Student: The target is a bacterial DUF5615 family PIN-like protein: MGEPIRFYFDHHVPAAVADGLRRRGIDVLTSTEAGRSRARDLDLVRLSRDEGRVIVTFDEDFLVLAGEVEDHAGIVYCPATKYGIGQLIHALFLVHGVLDVVDMRNHVEFL

The starting nanobody, numbered sequentially along its chain: QVQLQESGGGLVQAGGSLRLSCAASGSLDGMFLTGWYRQAPGKEREFVAGILIGGGLLYADSVKGRFTISRDNDTVYLQMNSLKPEDTAVYYCAAIDFEDKDKEEPEEYWGQGTQVTVSS

Co-folded model of the target and the binder:
């Protein structure tokens, strides 16, 4: 296993999910904590790329952006109503356990 | 409650193939994750492949392109091709359920495991 994924949560992802992953030893930064809760999606993609963080988002606009940018650090997309908090924690814990930074480069993981 | 029973393990030479099966005693519909984990001697149990609720497939990087997970009703399969000695492990079928989607701890159902041994 190569370098572990670090996540960057779009502001719509519940803080309880970030807390759950952090209790499991996973590095998570939220848009709220970074002072970017109103940042444009493209700016978030570029910032997360520069910081080496995989974006977690409910917003399909990130899927369009993933196809338009030449380079990104990876995106995990989940429809907003598909999973509850516990399920999303487990899904992201699983992604963290089976994929690394190299695997996620320029990759979109659909949940 | 669901009971899981694995079959299809055995001894195989490197480069060979095996197909594992997991029969469930009840419905796997609605399970958050149904899939396979493995544990080699002296190592922690690790995820191999799974089917998420909604049909998405996930594979550990070490098995991508070599293993294929599938499901037919309440039987889950793992087709293992191009086997390597490092695939030697006890393989466990697992089903993960959330009765309460907001609860952090799921209900976990595990089979007894089936030994896969890959000789060089």
């Amino acid at each position: 296993m190569g370098e572990p994924i670090r996540f960057y949560f779009d502001h719509h992802v519940p803080a309880a999910v970030a807390d759950g992953l952090r209790r499991r030893g996973i590095d998570v930064l939220t848009s709220t904590e970074a002072g970017r809760s109103r940042a444009r999606d493209l700016d978030l993609v570029r910032l997360s790329r520069d910081e080496g963080r995989v974006i977690v988002t409910f917003d399909e606009d990130f899927l369009v952006l993933a196809g338009e940018v030449e380079d990104h650090a990876g995106i995990v997309y989940c429809p907003a109503t598909k999973y509850g908090i516990g399920q999303l924690i487990h899904a992201l814990f699983l992604v963290h356990g089976v994929l690394d930074v190299v695997d996620m480069r320029n990759h979109v993981e659909f949940l | 409650q669901v009971q899981l029973q694995e079959s299809g393990g055995g001894l195989v030479q490197a480069g060979g193939s095996l197909r594992l099966s997991c029969a469930a005693s009840g419905s796997l519909d609605g399970m958050f994750l149904t899939g396979w984990y493995r544990q080699a001697p002296g190592k922690e149990r690790e995820f191999v492949a799974g089917i998420l609720i909604g049909g998405g497939l996930l594979y550990a990087d070490s098995v991508k392109g070599r293993f294929t997970i599938s499901r037919d009703n309440d039987t889950v399969y793992l087709q293992m091709n191009s086997l390597k000695p490092e695939d030697t492990a006890v393989y466990y079928c697992a089903a993960i359920d959330f009765e309460d989607k907001d609860k952090e701890e799921p209900e976990e159902y595990w089979g007894q495991g089936t030994q896969v041994t890959v000789s060089s």

Tutor: All structures and effects here are computed, with each outcome resting on a model's assessment of the interface rather than on a measurement.

Student: What happens in the first round, with the nanobody mutations L33I, Y59D and D102P?

Tutor: The variant scores far below the starting design, our reference, and the model cannot place it confidently. Originally, L33 in CDR1 packs against target L94, Y59 in CDR2 grazes target V98, and D102 in CDR3 hydrogen-bonds to the backbone of target I85. Proline cannot supply that side-chain bond, but any of the three mutations could be responsible.

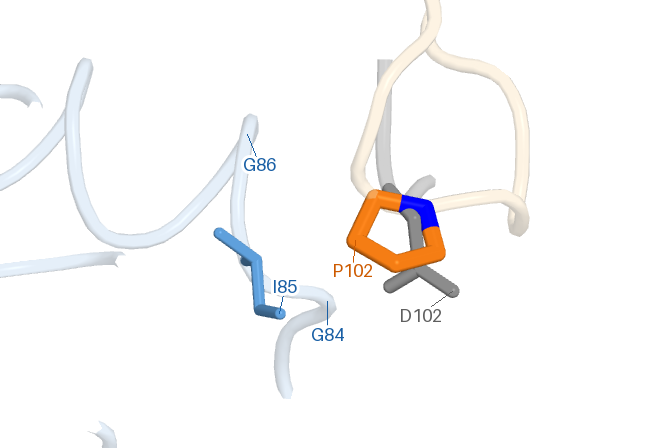
D102P overlaid on the reference pose near G84, I85 and G86, with the old side chain gray, the new one orange and target residues blue. Throughout, dashed lines are the polar contacts of just the one model drawn; the description keeps to bonds found in a majority of the models.

Student: And D102A alone?

Tutor: This is predicted to weaken binding greatly, again leaving no reliable pose. Target I85 lies at the start of a helix, where exposed backbone NH groups welcome a carboxylate. The aspartate probably anchors CDR3 there, which alanine's methyl group cannot do.

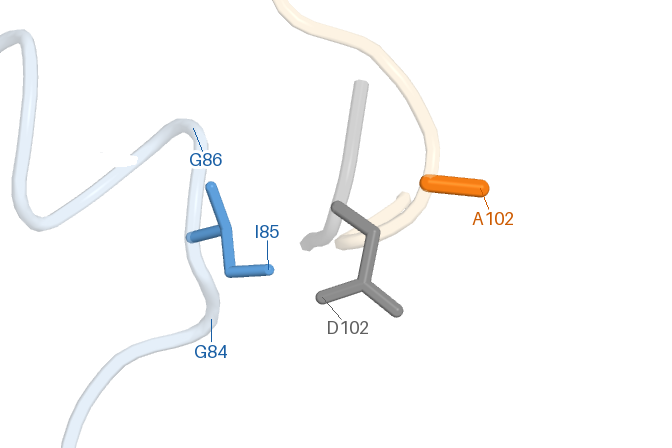
D102A beside target G84, I85 and G86.

Student: How about L33A?

Tutor: It scores below the reference. Leucine reaches target L94, whereas alanine makes no consistent contact, so the likely cost is lost hydrophobic packing.

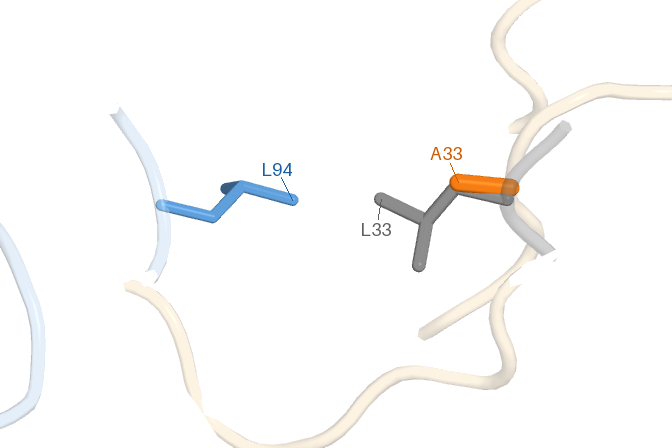
L33A beside target L94.

Student: What does F32M do, also in CDR1?

Tutor: Binding is predicted to weaken. Both side chains pack against target Y83, Q87, H90 and A91, so the contacts alone don't explain it. A flat, rigid ring may fill this site better than a flexible chain.

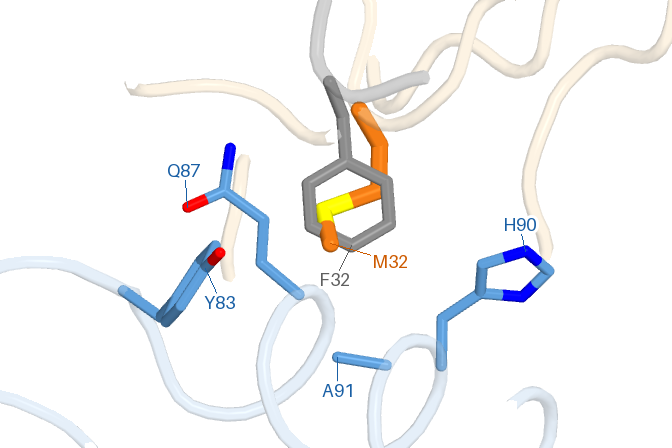
F32M among target Y83, Q87, H90 and A91.

Student: What about F98L with E104F, in CDR3?

Tutor: Together they score far below the reference, with no trustworthy pose. F98 rests on target G86, Q87 and H90, while E104 forms salt bridges with target R23 and R24 and packs against I89. Losing the charge that complements two arginines is plausibly costly, though the smaller side chain at 98 may contribute.

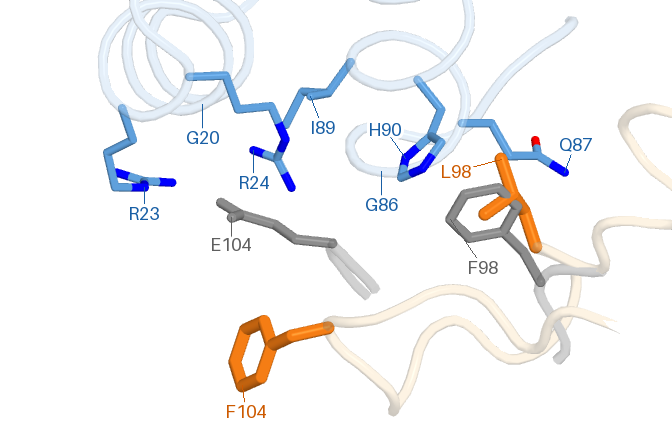
E104F and F98L overlaid on the reference pose near target R23, R24, Q87 and H90.

Student: How does I53L in CDR2 fare?

Tutor: It scores above the reference and takes its place. Leucine keeps isoleucine's packing on target Y83, and a backbone hydrogen bond to target K82 appears. Moving the branch point away from the backbone may let the loop settle closer.

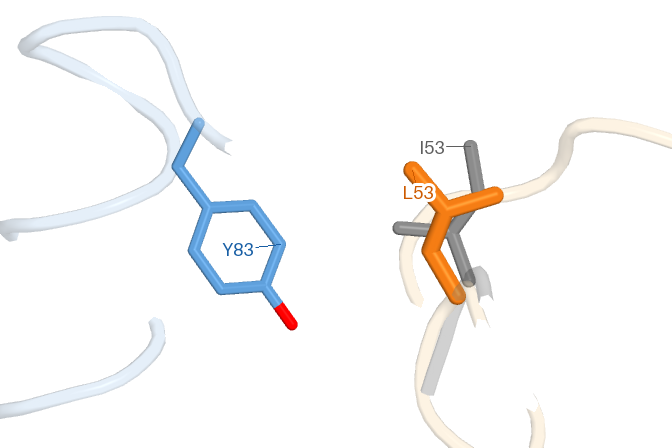
I53L beside target Y83.

Student: What comes of F32S, K101L and E104R on that background?

Tutor: A large weakening of binding is predicted, and the placement becomes uncertain. In the reference, K101 packs on target G84 and Q87, and its backbone bonds to that of target I85, G86 and Q87. Besides altering that residue, the variant removes the F32 ring and puts a positive charge where E104 faces the target's arginines. Their separate costs are unknown.

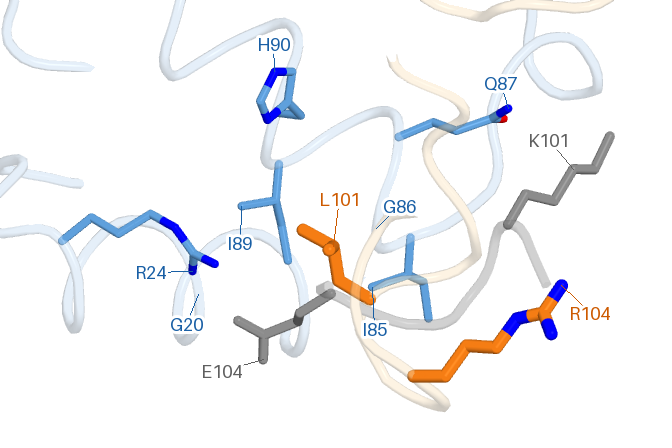
K101L and E104R overlaid on the reference pose near target R24, I85, G86 and Q87.

Student: And L52M with K103D?

Tutor: This pair scores far above the reference, and both carry forward. L52 only brushes target Y83, L94 and L111, but M52 packs against A91, L94 and L111. Nearby, the nanobody's L53 and G54 gain backbone hydrogen bonds to target Y83, and its L58 gains packing on target L99.

Methionine's longer, flexible chain seems to suit this hydrophobic patch. Nanobody position 103 makes only glancing contact either way, although aspartate might suit the positive end of the nearby target helix. Neither mutation appears alone, so the credit stays shared.

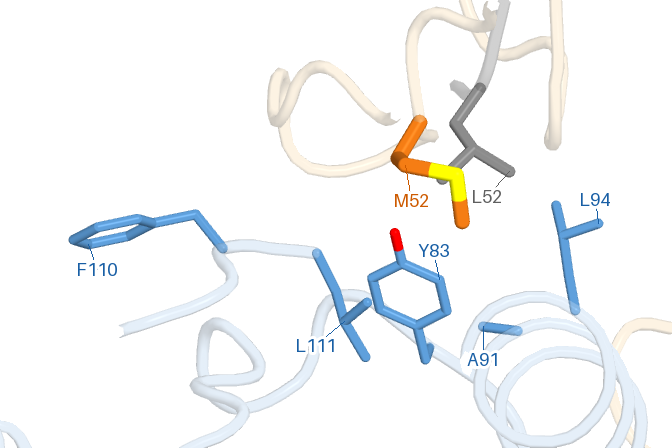
L52M among target Y83, A91, L94, F110 and L111.

Student: What is the effect of G55S and P106A?

Tutor: They are predicted to weaken binding sharply. G55 in CDR2 skims target L111, and serine instead hydrogen-bonds to target K82. However, M52 loses its packing on target L94 and L111, and L53 its bond to target Y83. In CDR3, P106 packs on target H90, which alanine hardly reaches. Either mutation could be costly, and the new hydrogen bond does not compensate.

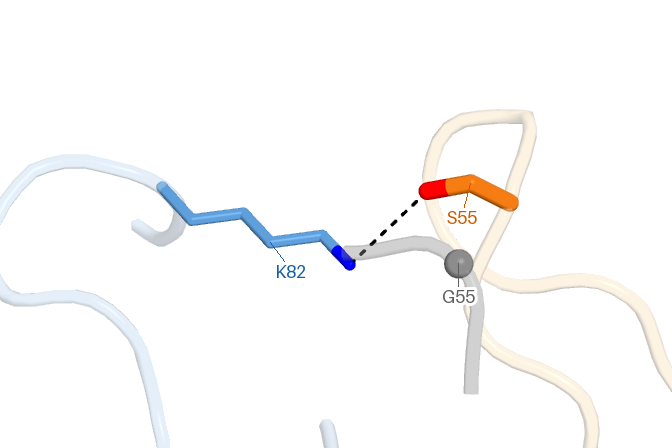
G55S beside target K82.

Student: Suppose CDR3 takes F98H, E99P and P106H?

Tutor: That scores above the reference, so all three stay. H98 gives up phenylalanine's packing on target G86, keeps it on Q87 and H90, and adds a hydrogen bond to H90. H106 packs on that same target histidine, as proline does, while position 99 has no stable contact before or after. A backbone hydrogen bond between E104 and target H90 disappears.

Rings that can also hydrogen-bond may suit this polar surface, and proline may stiffen the loop, but their contributions cannot be separated.

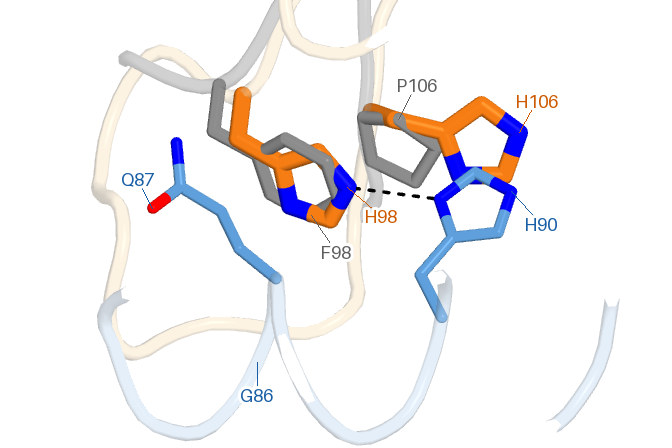
F98H and P106H near target G86, Q87 and H90.

Student: Where do L53G, Y59F and D102Q land?

Tutor: Far below the new reference, without a dependable pose. Glycine removes the side chain that by now packs on target K82 and Y83. Glutamine makes the apparent anchor at target I85 longer and uncharged. Y59 only grazes target V98 and L99, so I suspect the other two mutations more.

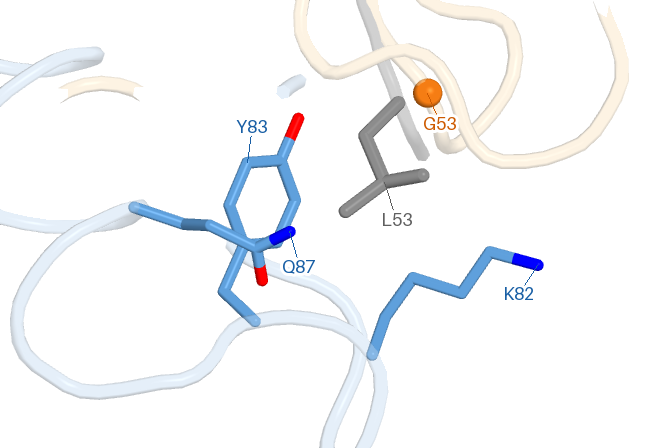
L53G overlaid on the reference pose near target K82, Y83 and Q87.

Student: And M52F with L58R, both in CDR2?

Tutor: Predicted binding weakens greatly, and no convincing complex emerges. M52 fits against target A91, L94 and L111, and L58 against L94, V98 and L99. A rigid ring could crowd this hydrophobic surface, and arginine could be burying a charge on it.

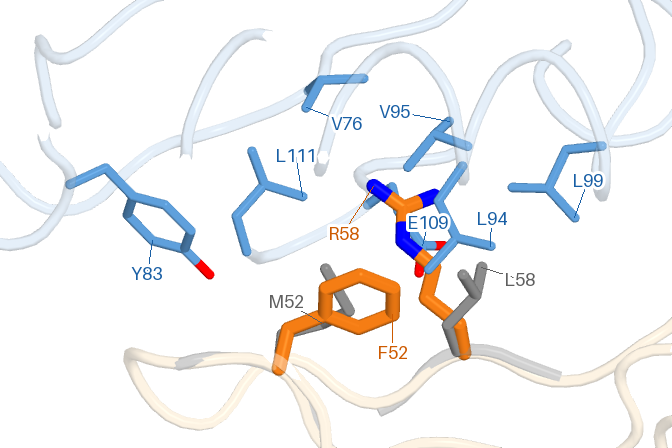
L58R and M52F overlaid on the reference pose near target L94, V95, L99 and L111.

Student: How do G56P and K101R compare?

Tutor: They score below the reference. P56 packs on target L111, which glycine only skims. R101 keeps lysine's contacts, adding hydrogen bonds to the backbone of target T81 and K82 and packing on Y83. L53 also gains a bond to target K82, and the nanobody's I96 packs on target H90.

Yet M52 loses target L111, and both L53 and G54 lose their bonds to target Y83. Proline may be distorting CDR2, though the arginine could also shift the fit.

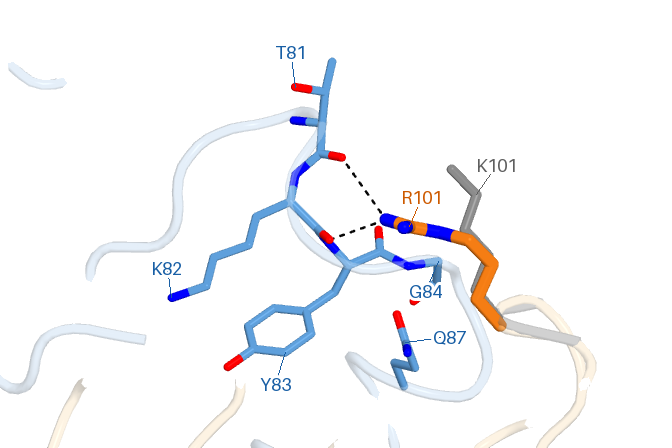
K101R beside target T81, K82, Y83, G84 and Q87.

Student: What about I96M and D102I?

Tutor: The pair is predicted to weaken binding. I96 has only a light contact with target H90, and methionine has no lasting one. I102 loses aspartate's hydrogen bonds to target I85 and G86. Also gone are F32's packing on target Y83, H98's bond to target H90 and K101's packing on target G84. This fits an anchoring role for D102, although the drop is smaller than with alanine in the earlier design.

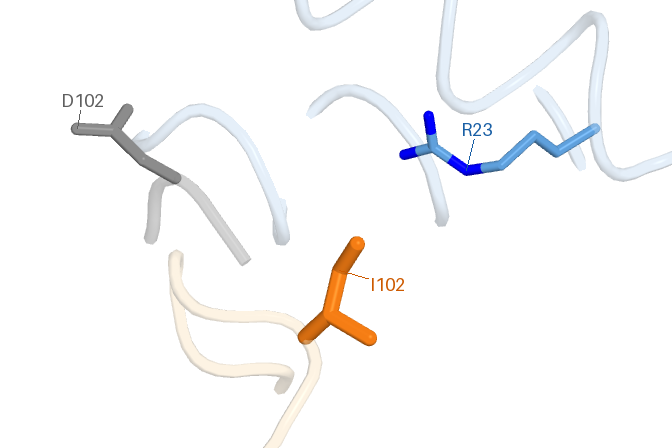
D102I near target R23, with the reference nanobody overlaid on the variant's pose.

Student: And the combination of L53Y, D102G and D103M in the nanobody?

Tutor: It scores far below the reference, and its pose is unresolved. Tyrosine adds bulk where leucine meets target K82 and Y83, and the other mutations remove two negative charges near the helix start at target I85 to Q87. Losing D102 could suffice, so this says little about tyrosine or methionine.

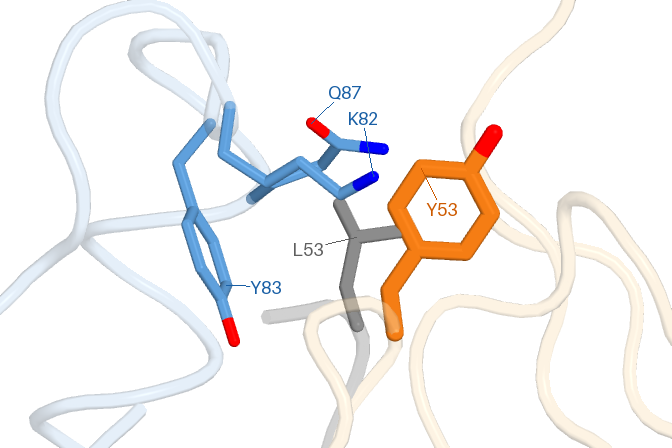
L53Y overlaid on the reference pose near target K82, Y83 and Q87.

Student: What does L53G do by itself?

Tutor: The model predicts much weaker binding. Leucine's packing on target K82 and Y83 and its backbone bond dwindle to a faint touch on Y83. G54 also loses its bond to that tyrosine, and M52 its packing on target L94 and L111. The leucine appears to hold its neighbors in place.

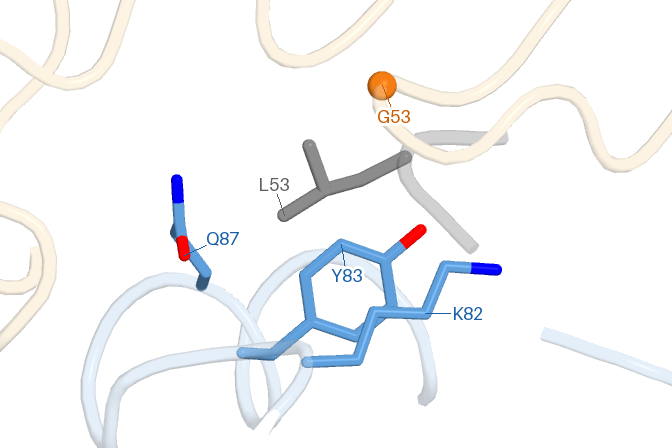
L53G beside target K82, Y83 and Q87.

Student: How does the nanobody fare with L53D, L58W and D103Y?

Tutor: Far below the reference is where it scores, with no credible placement. Aspartate replaces the hydrophobic contact with target Y83, tryptophan may be too large for leucine's place on target L94, V98 and L99, and tyrosine removes a charge at the interface's edge. No single cause can be picked out.

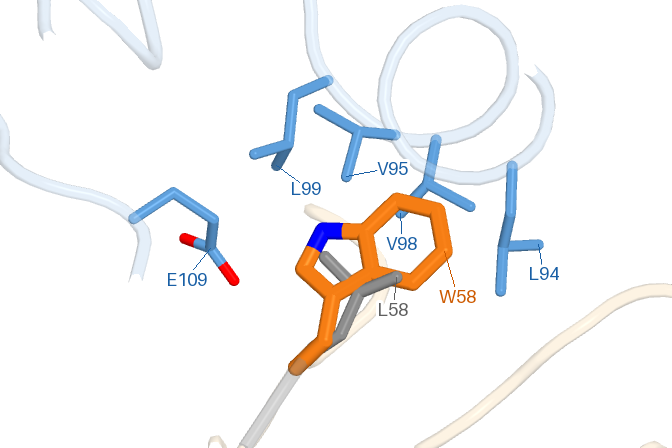
L58W overlaid on the reference pose near target L94, V95, V98 and L99.

Student: Which design is best overall?

Tutor: The one from round ten, carrying L52M, I53L, F98H, E99P, K103D and P106H. It scores far above the start and has a confidently predicted interface: QVQLQESGGGLVQAGGSLRLSCAASGSLDGMFLTGWYRQAPGKEREFVAGIMLGGGLLYADSVKGRFTISRDNDTVYLQMNSLKPEDTAVYYCAAIDHPDKDDEEHEEYWGQGTQVTVSS

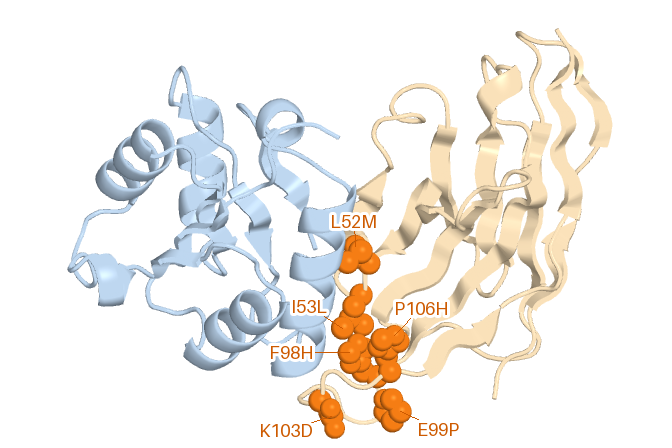
The whole final complex, with the target pale blue, the nanobody pale orange and side chains that differ from the start as orange spheres.

Student: So what does this target want from a binder?

Tutor: The predictions favor hydrophobic side chains on the target's A91, L94, V98, L99 and L111 patch, supplied by the nanobody's L33, F47, M52 and L58. Against target Y83, they favor an aromatic ring at nanobody position 32 and leucine at 53, with CDR2 close enough for backbone hydrogen bonds.

On the polar side, they favor the nanobody's D102 at the helix beginning with target I85, alongside the backbone bonds of K101. The best design also keeps E104 opposite target R23 and R24 and sets histidines 98 and 106 against target H90, though those positions change only in combinations.

The clearest things to avoid are replacing D102 and trimming L33 or L53. More tentatively, avoid bulky or charged residues at 52 and 58, loss of the negative charge at 104, and replacements for glycines 55 and 56, where new contacts come with a poorer predicted fit of CDR2.